# Designing a minibinder for a DUF982 protein

An arginine on one of the target's helices offers a binder several things at once: a positive charge, hydrogen-bond donors and a long stalk to pack against. The target is a DUF982 domain-containing protein from Phyllobacteriaceae, possibly shown as just one domain, and the binder is a helical minibinder of 80 residues.

Target sequence: MTAKAFSRPIFVKDEDQTIREIACITDALEFLTKWPENRRGPIHNTAVRACQAAREGRLTVDGARNAFAGFARSVRIREAGPVSVEPWMITPKRGRMPI

Starting binder sequence: SSESEDELFEQLRDGFLDDMDEYMEIMKRARRSRRRRRIRRRQMRRLRRRYRELKGAKSSRELSRLFQKVLRAMVRIQGL

The two are predicted to dock like this:
Amino acid sequence: MTAKAFSRPIFVKDEDQTIREIACITDALEFLTKWPENRRGPIHNTAVRACQAAREGRLTVDGARNAFAGFARSVRIREAGPVSVEPWMITPKRGRMPI
Amino acid sequence: SSESEDELFEQLRDGFLDDMDEYMEIMKRARRSRRRRRIRRRQMRRLRRRYRELKGAKSSRELSRLFQKVLRAMVRIQGL
Repeated sequence: MTAKAFSRPIFVKDEDQTIREIACITDALEFLTKWPENRRGPIHNTAVRACQAAREGRLTVDGARNAFAGFARSVRIREAGPVSVEPWMITPKRGRMPI
Repeated sequence: SSESEDELFEQLRDGFLDDMDEYMEIMKRARRSRRRRRIRRRQMRRLRRRYRELKGAKSSRELSRLFQKVLRAMVRIQGL
């Protein structure tokens, strides 16, 4: 199985508040496939399509990475990496936009 | 075969276009304040321009390049 590594991993917050590392196409597809069906929309579906295409060599791996990152942002689960995470980025200060 | 690859390319491109069509329909029905509707309308024009560019794509390399712009536009509109 060809994993097709991302240029940089994407970190997401799991349902139990654990930060997961999505480092390759396989990781992204596994995460997307587990996403609840009643919360899937066109951005989720686009991310699946992009990751499948990249796995098959029909889209760039960076393109698929960007699609997964877009999905993670659209459902508000994207986090900074462990070495880049600052305390204020984990805890919203005003309940509005992240800093 | 090159004919099979062309069909797979077209299926991929058309799949993305279908996703964009669904997205645009959802965003048309989303309720927004008067100010947010004006900003959204401007961003939707940008998205429709990317749609036309994607529809005209003729190679996987071109599709990959355009797709990043499409994704950025879609996520930006959703954040409004």

The arginine is Arg49. At the start it forms a salt bridge with the binder's Asp19 and a hydrogen bond with the backbone of the binder's Gly15, both in helix 1. The binder's helix 3 supplies the rest of the interface.

All structures and binding outcomes here come from prediction, with nothing measured. Each design makes one change to the running best, which at first is the starting binder.

## Helix 1, from Arg49 to Arg58

What happens with tryptophan in place of Phe16, in the binder's helix 1? The change is predicted to be severely damaging. Both rings pack against the target's Thr46, Arg49, Ala50 and Leu59, and the binder's Gln68 even gains a hydrogen bond to the target's Asn66. However, the binder's Asp19 and Glu22 stop packing on the target's Thr46 and Pro42. The larger ring may be nudging this stretch of helix away.

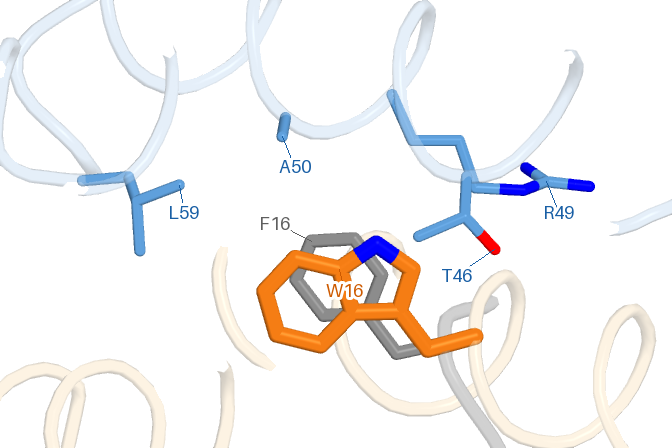
Tryptophan in place of Phe16, with the old side chain gray, the new one orange and the target's Thr46, Arg49, Ala50 and Leu59 blue. Throughout, dashed lines are the polar contacts of just the one model drawn; some don't hold up in repeat predictions, and the text doesn't count them.

How does leucine in place of Phe16 fare? This too is predicted to be very damaging. Of the phenylalanine's partners on the target, leucine keeps only Arg49. It is hydrophobic, but probably too short to fill the space by Thr46, Ala50 and Leu59.

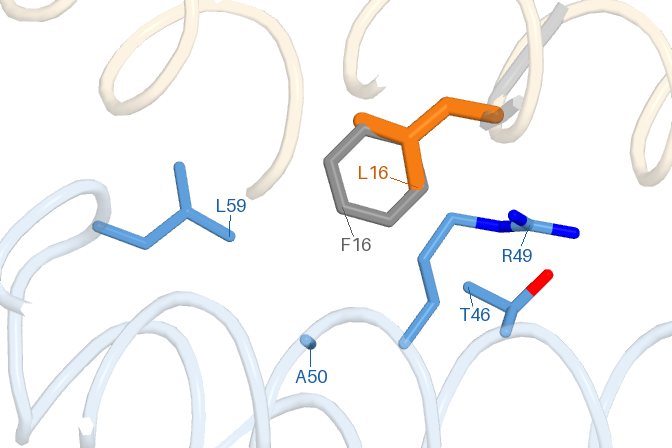
Leucine in place of Phe16, near the target's Thr46, Arg49, Ala50 and Leu59.

Earlier in helix 1, what does isoleucine in place of Leu8 do? It is predicted to be tolerated, with no real gain or loss. Either isomer packs against Arg58 in a target loop, so the branching point seems to matter little. The binder's Ser64 adds packing on the target's Thr60, to no evident benefit, and the starting binder remains the running best.

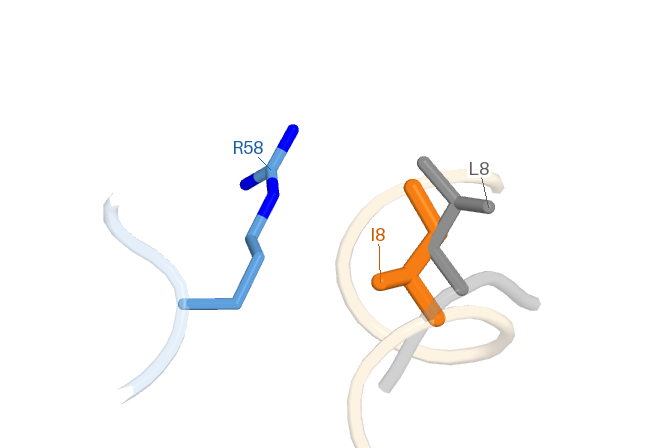
Isoleucine in place of Leu8, beside the target's Arg58.

What about tyrosine in place of Phe16? The prediction is damaging, though less so than for tryptophan or leucine. Tyrosine still meets the target's Thr46 and Arg49 but leaves Ala50 and Leu59, while the binder's Phe67 loses the target's Ala50 and Ala67. The added hydroxyl plausibly fits poorly among these nonpolar groups and unsettles both rings.

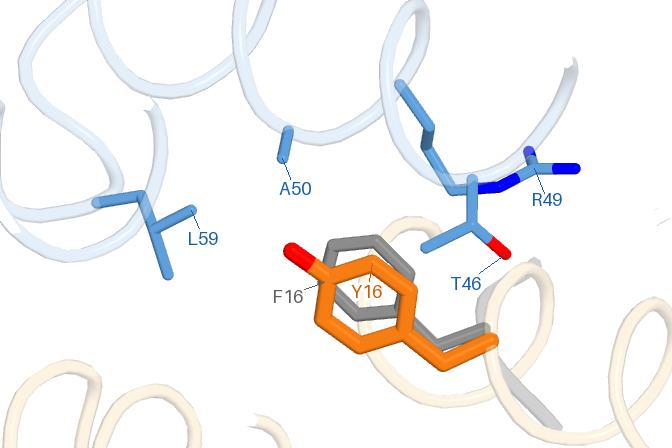
Tyrosine in place of Phe16, with the target's Thr46, Arg49, Ala50 and Leu59.

Where does glutamine in place of Phe16 leave the binder? It is predicted to be highly damaging. The amide hydrogen-bonds to the target's Thr46 and Arg49, but keeps only Thr46 as a packing partner. The binder's Asp19 loses its hold on that threonine, and its Phe67 leaves the target's Ala67. New packing by the binder's Leu12, Ser64 and Phe67 does not compensate, and the polar bonds appear a poor trade for a well-fitted ring.

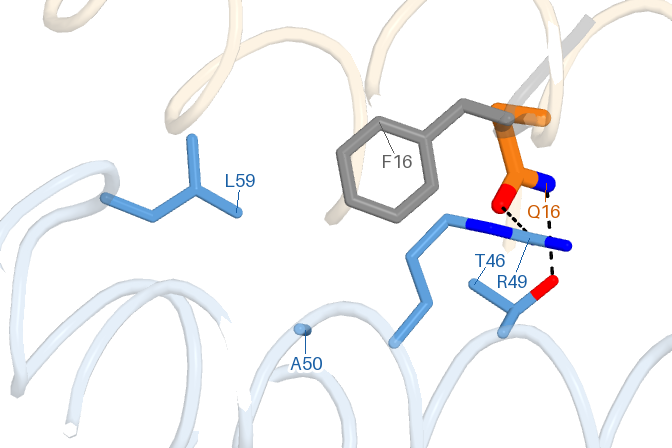
Glutamine in place of Phe16, facing the target's Thr46, Arg49, Ala50 and Leu59.

## The outer ends of the two helices

In helix 3, what follows from alanine in place of the binder's Val75? This change is predicted to be damaging. Valine rests on the target's Gly70 and Arg73, whereas alanine makes no lasting contact. Glycine leaves an open spot on a helix surface, and a lone methyl group is presumably too short to cover it.

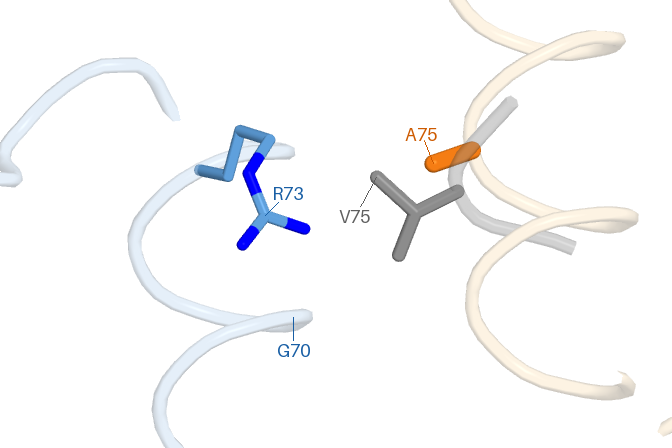
Alanine in place of the binder's Val75, opposite the target's Gly70 and Arg73.

Back in helix 1, how does methionine in place of Leu8 compare? It is predicted to be tolerated, leaving the design about level with the running best. Methionine packs on the target's Arg58 as leucine and isoleucine do, which suggests that this contact is indifferent to the exact hydrophobic shape.

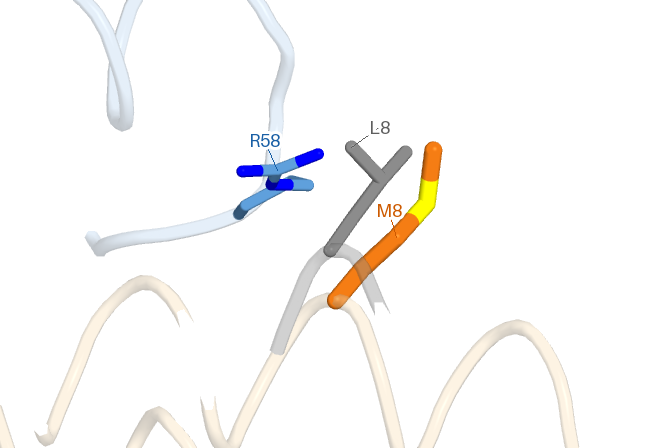
Methionine in place of Leu8, next to the target's Arg58.

And alanine in place of Leu8? This is predicted to be advantageous, and the design becomes the running best. Alanine only grazes the target's Arg58, while over in helix 3 the binder's Gln68 now packs against and hydrogen-bonds to the target's Asn66. Less bulk may let the binder settle differently, and alanine also favors helices, but the contacts do not establish the cause.

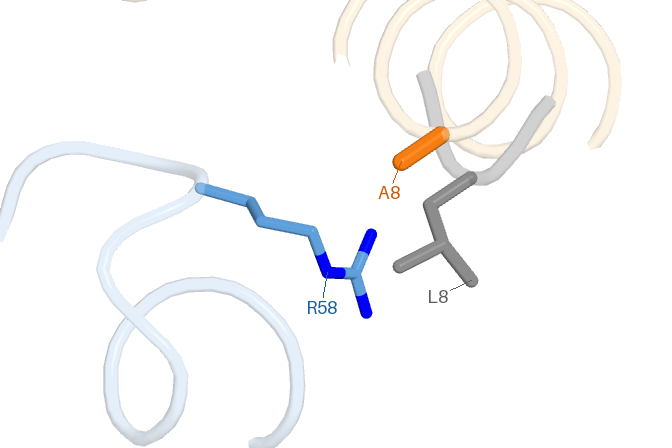
Alanine in place of Leu8, shown with the target's Arg58.

With Ala8 carried forward, what comes of methionine in place of Gly79, at the end of helix 3? The change is predicted to be advantageous and joins Ala8 in the running best. Glycine hardly reaches the target's Arg76, but methionine lies against Arg73, Ser74 and Arg76. Its flexible, nonpolar chain can follow the arginines' carbon stalks, and this added packing probably accounts for the gain.

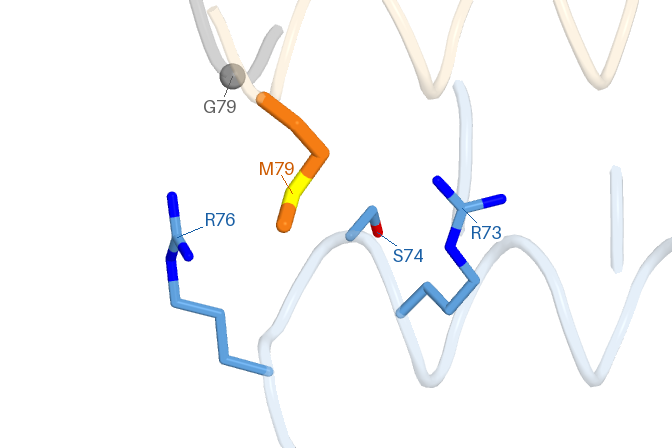
Methionine in place of Gly79, with the target's Arg73, Ser74 and Arg76.

What is the effect of threonine in place of Ser4, in the binder's opening loop? Predicted binding is essentially unchanged, so the change is tolerated but not kept. Neither residue holds a steady contact with the target, leaving the extra methyl group little to act on.

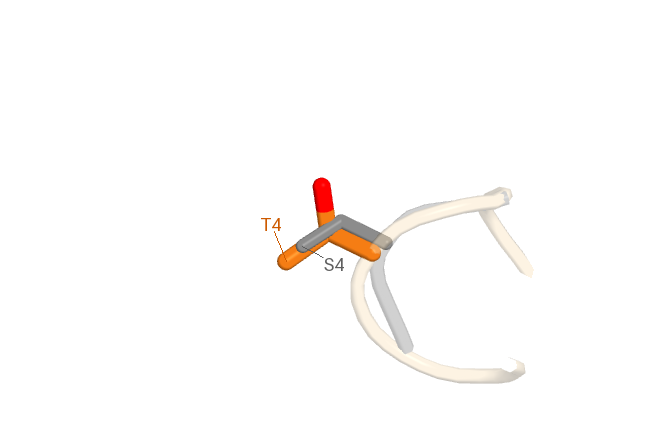
Threonine in place of Ser4, with no target residue close enough to be drawn.

## Around the target's Arg58 and Leu59

Now that the binder carries Ala8 and Met79, how does glutamine in place of Phe16 behave? Again it is predicted to be severely damaging. Packing on the target's Arg49, Ala50 and Leu59 gives way to packing and a hydrogen bond at Thr46. The binder's Phe67 and Leu71 find new partners, but Leu12 loses the target's Arg58, Asp19 its packing on Thr46, and Phe67 its contact with Ala67. The need for the ring seems to persist in this background.

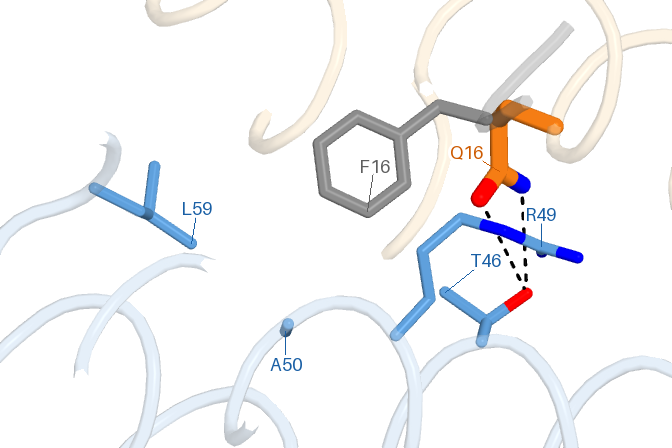
Glutamine in place of Phe16 in the updated binder, near the target's Thr46, Arg49, Ala50 and Leu59.

What does phenylalanine in place of Ser60, early in helix 3, bring? It is predicted to be advantageous, giving a running best with Ala8, Phe60 and Met79. Serine scarcely meets the target's Arg58, whereas the ring packs against it. Aromatic faces suit arginine's flat, charged head, which is a likely source of the gain. Meanwhile the binder's Leu12 shifts from Arg58 to Leu59, and its Gln68 stops packing on the target's Asn66.

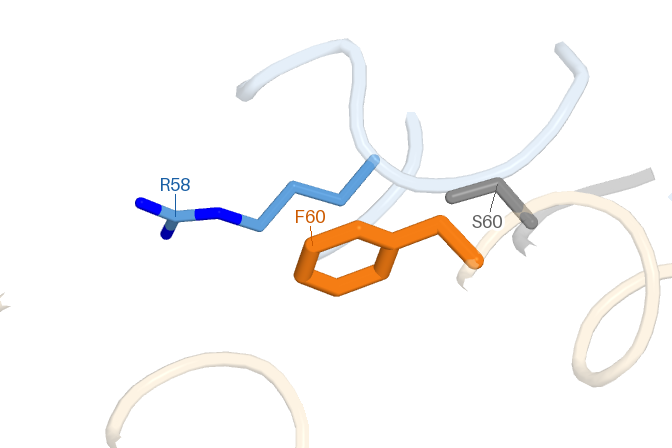
Phenylalanine in place of Ser60, beside the target's Arg58.

## The Pro42 edge and the face of helix 3

How does the binder respond to serine in place of Gln78, near the tip of helix 3? The change is predicted to be tolerated, with no advantage, and Gln78 stays. Glutamine packs on the target's Ile43 and Ser74, while serine merely brushes these and Arg76. The binder's Val75 also loses the target's Arg73, yet these outlying contacts appear dispensable.

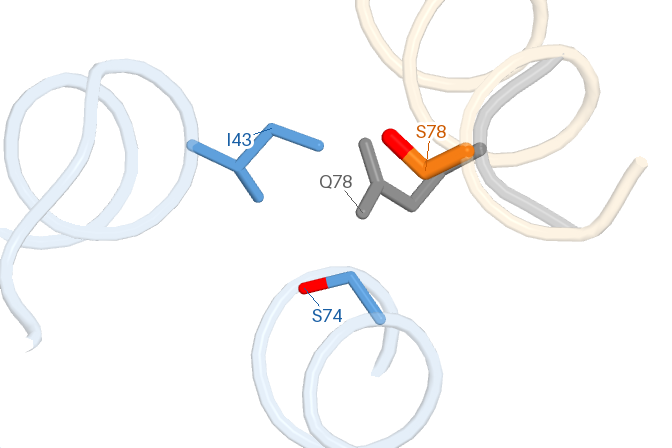
Serine in place of Gln78, with the target's Ile43 and Ser74.

What happens when the charge is reversed, with lysine in place of Glu22 in helix 1? Prediction finds it tolerated and about neutral, so it is not adopted. Glutamate packs on the target's Pro42, which lysine only skims. The binder's Tyr23 gives up the target's Ile43 as Leu71 picks it up, and Gln78 gains a hydrogen bond to the backbone of the target's Ser74. With no salt bridge to break, the sign of the charge probably matters little.

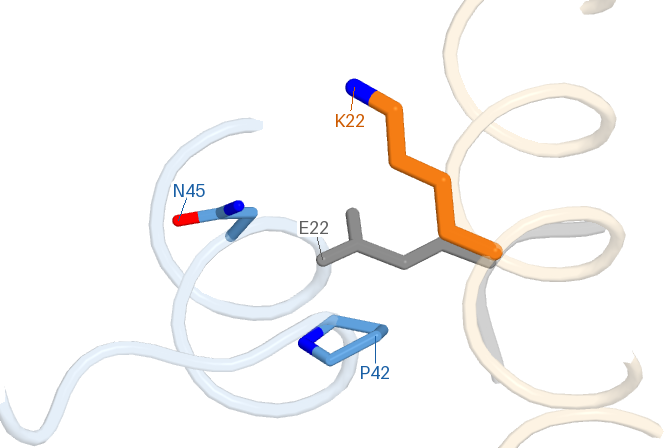
Lysine in place of Glu22, near the target's Pro42 and Asn45.

In the middle of helix 3, what results from glutamate in place of Leu71? It is predicted to be damaging. Leucine packs on the target's Asn66 and Ala67, but with glutamate the binder takes a different pose, and the new side chain lies against Ser74. Burying a charge against alanine is costly and may prompt the move, though the altered pose makes a local explanation uncertain.

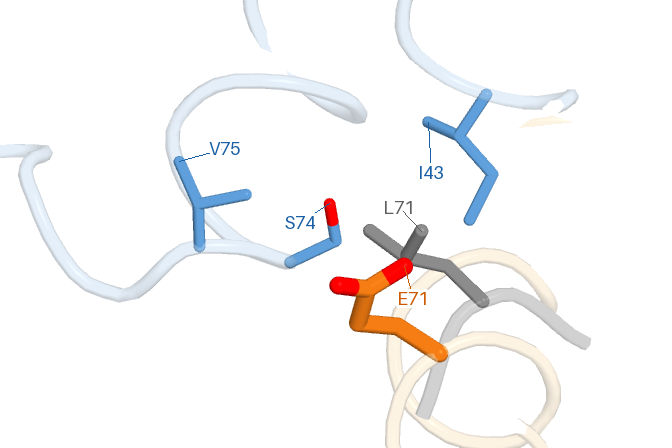
Glutamate in place of Leu71, with the old binder laid onto the new pose and the target's Ile43, Ser74 and Val75 drawn.

One helical turn away, what about valine in place of Phe67? This is predicted to be tolerated, without improving on the running best. The ring covers the target's Thr46, Ala50 and Ala67, while valine only lightly meets Thr46 and Ala50. The binder's Asp19 stops packing on Thr46, but its Leu71 and Met74 take up that threonine, and Leu71 also reaches the target's Gly70. These neighbors may make up for the missing ring.

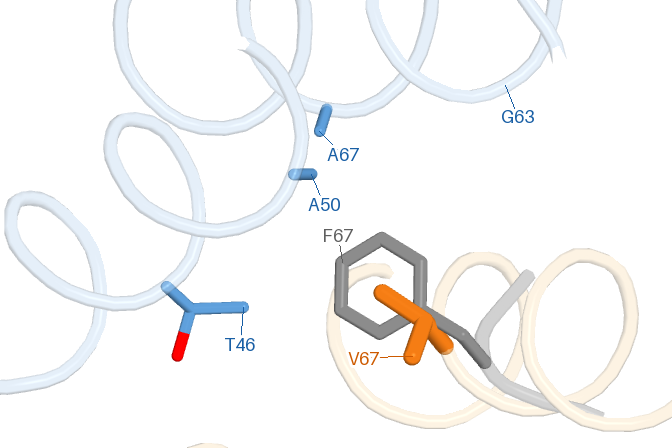
Valine in place of Phe67, with the target's Thr46, Ala50, Gly63 and Ala67.

## The whole interface

The best design overall has alanine in place of Leu8, phenylalanine in place of Ser60 and methionine in place of Gly79. Together they are predicted to be strongly advantageous over the start, and the modelled interface is a confident one.

Final binder sequence: SSESEDEAFEQLRDGFLDDMDEYMEIMKRARRSRRRRRIRRRQMRRLRRRYRELKGAKSFRELSRLFQKVLRAMVRIQML

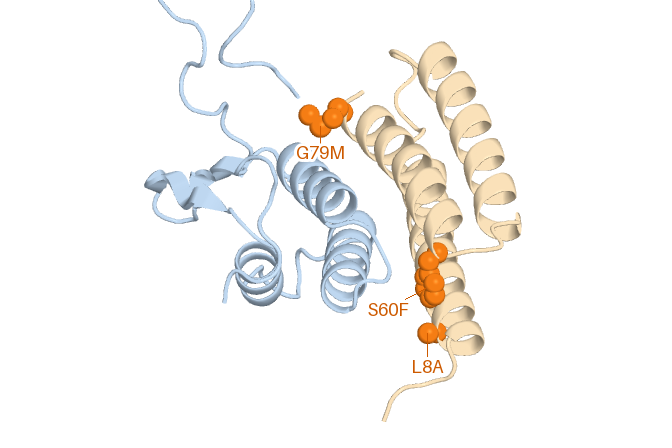
The final complex, with the target pale blue, the binder pale orange and the side chains that differ from the start as orange spheres.

At the center, the predictions favor phenylalanine at binder position 16, against the target's Arg49, Ala50 and Leu59. Beside it, the binder's Leu12, Gly15 and Asp19 keep their contacts with Arg49, though none is tested by a change. Along helix 3, the favored residues are nonpolar: leucine at 71 over the target's Asn66 and Ala67, and valine at 75 over Gly70 and Arg73.

At the margins, the predictions favor side chains that lie along the target's arginines, with an aromatic ring at 60 for Arg58 and methionine at 79 for Arg73 and Arg76. Position 8 does best with a small alanine, while positions 4, 22, 67 and 78 each accept the one alternative tried. The predictions argue against a larger, smaller or more polar residue at 16, a negative charge at 71, and trimming position 75 until it no longer reaches the target.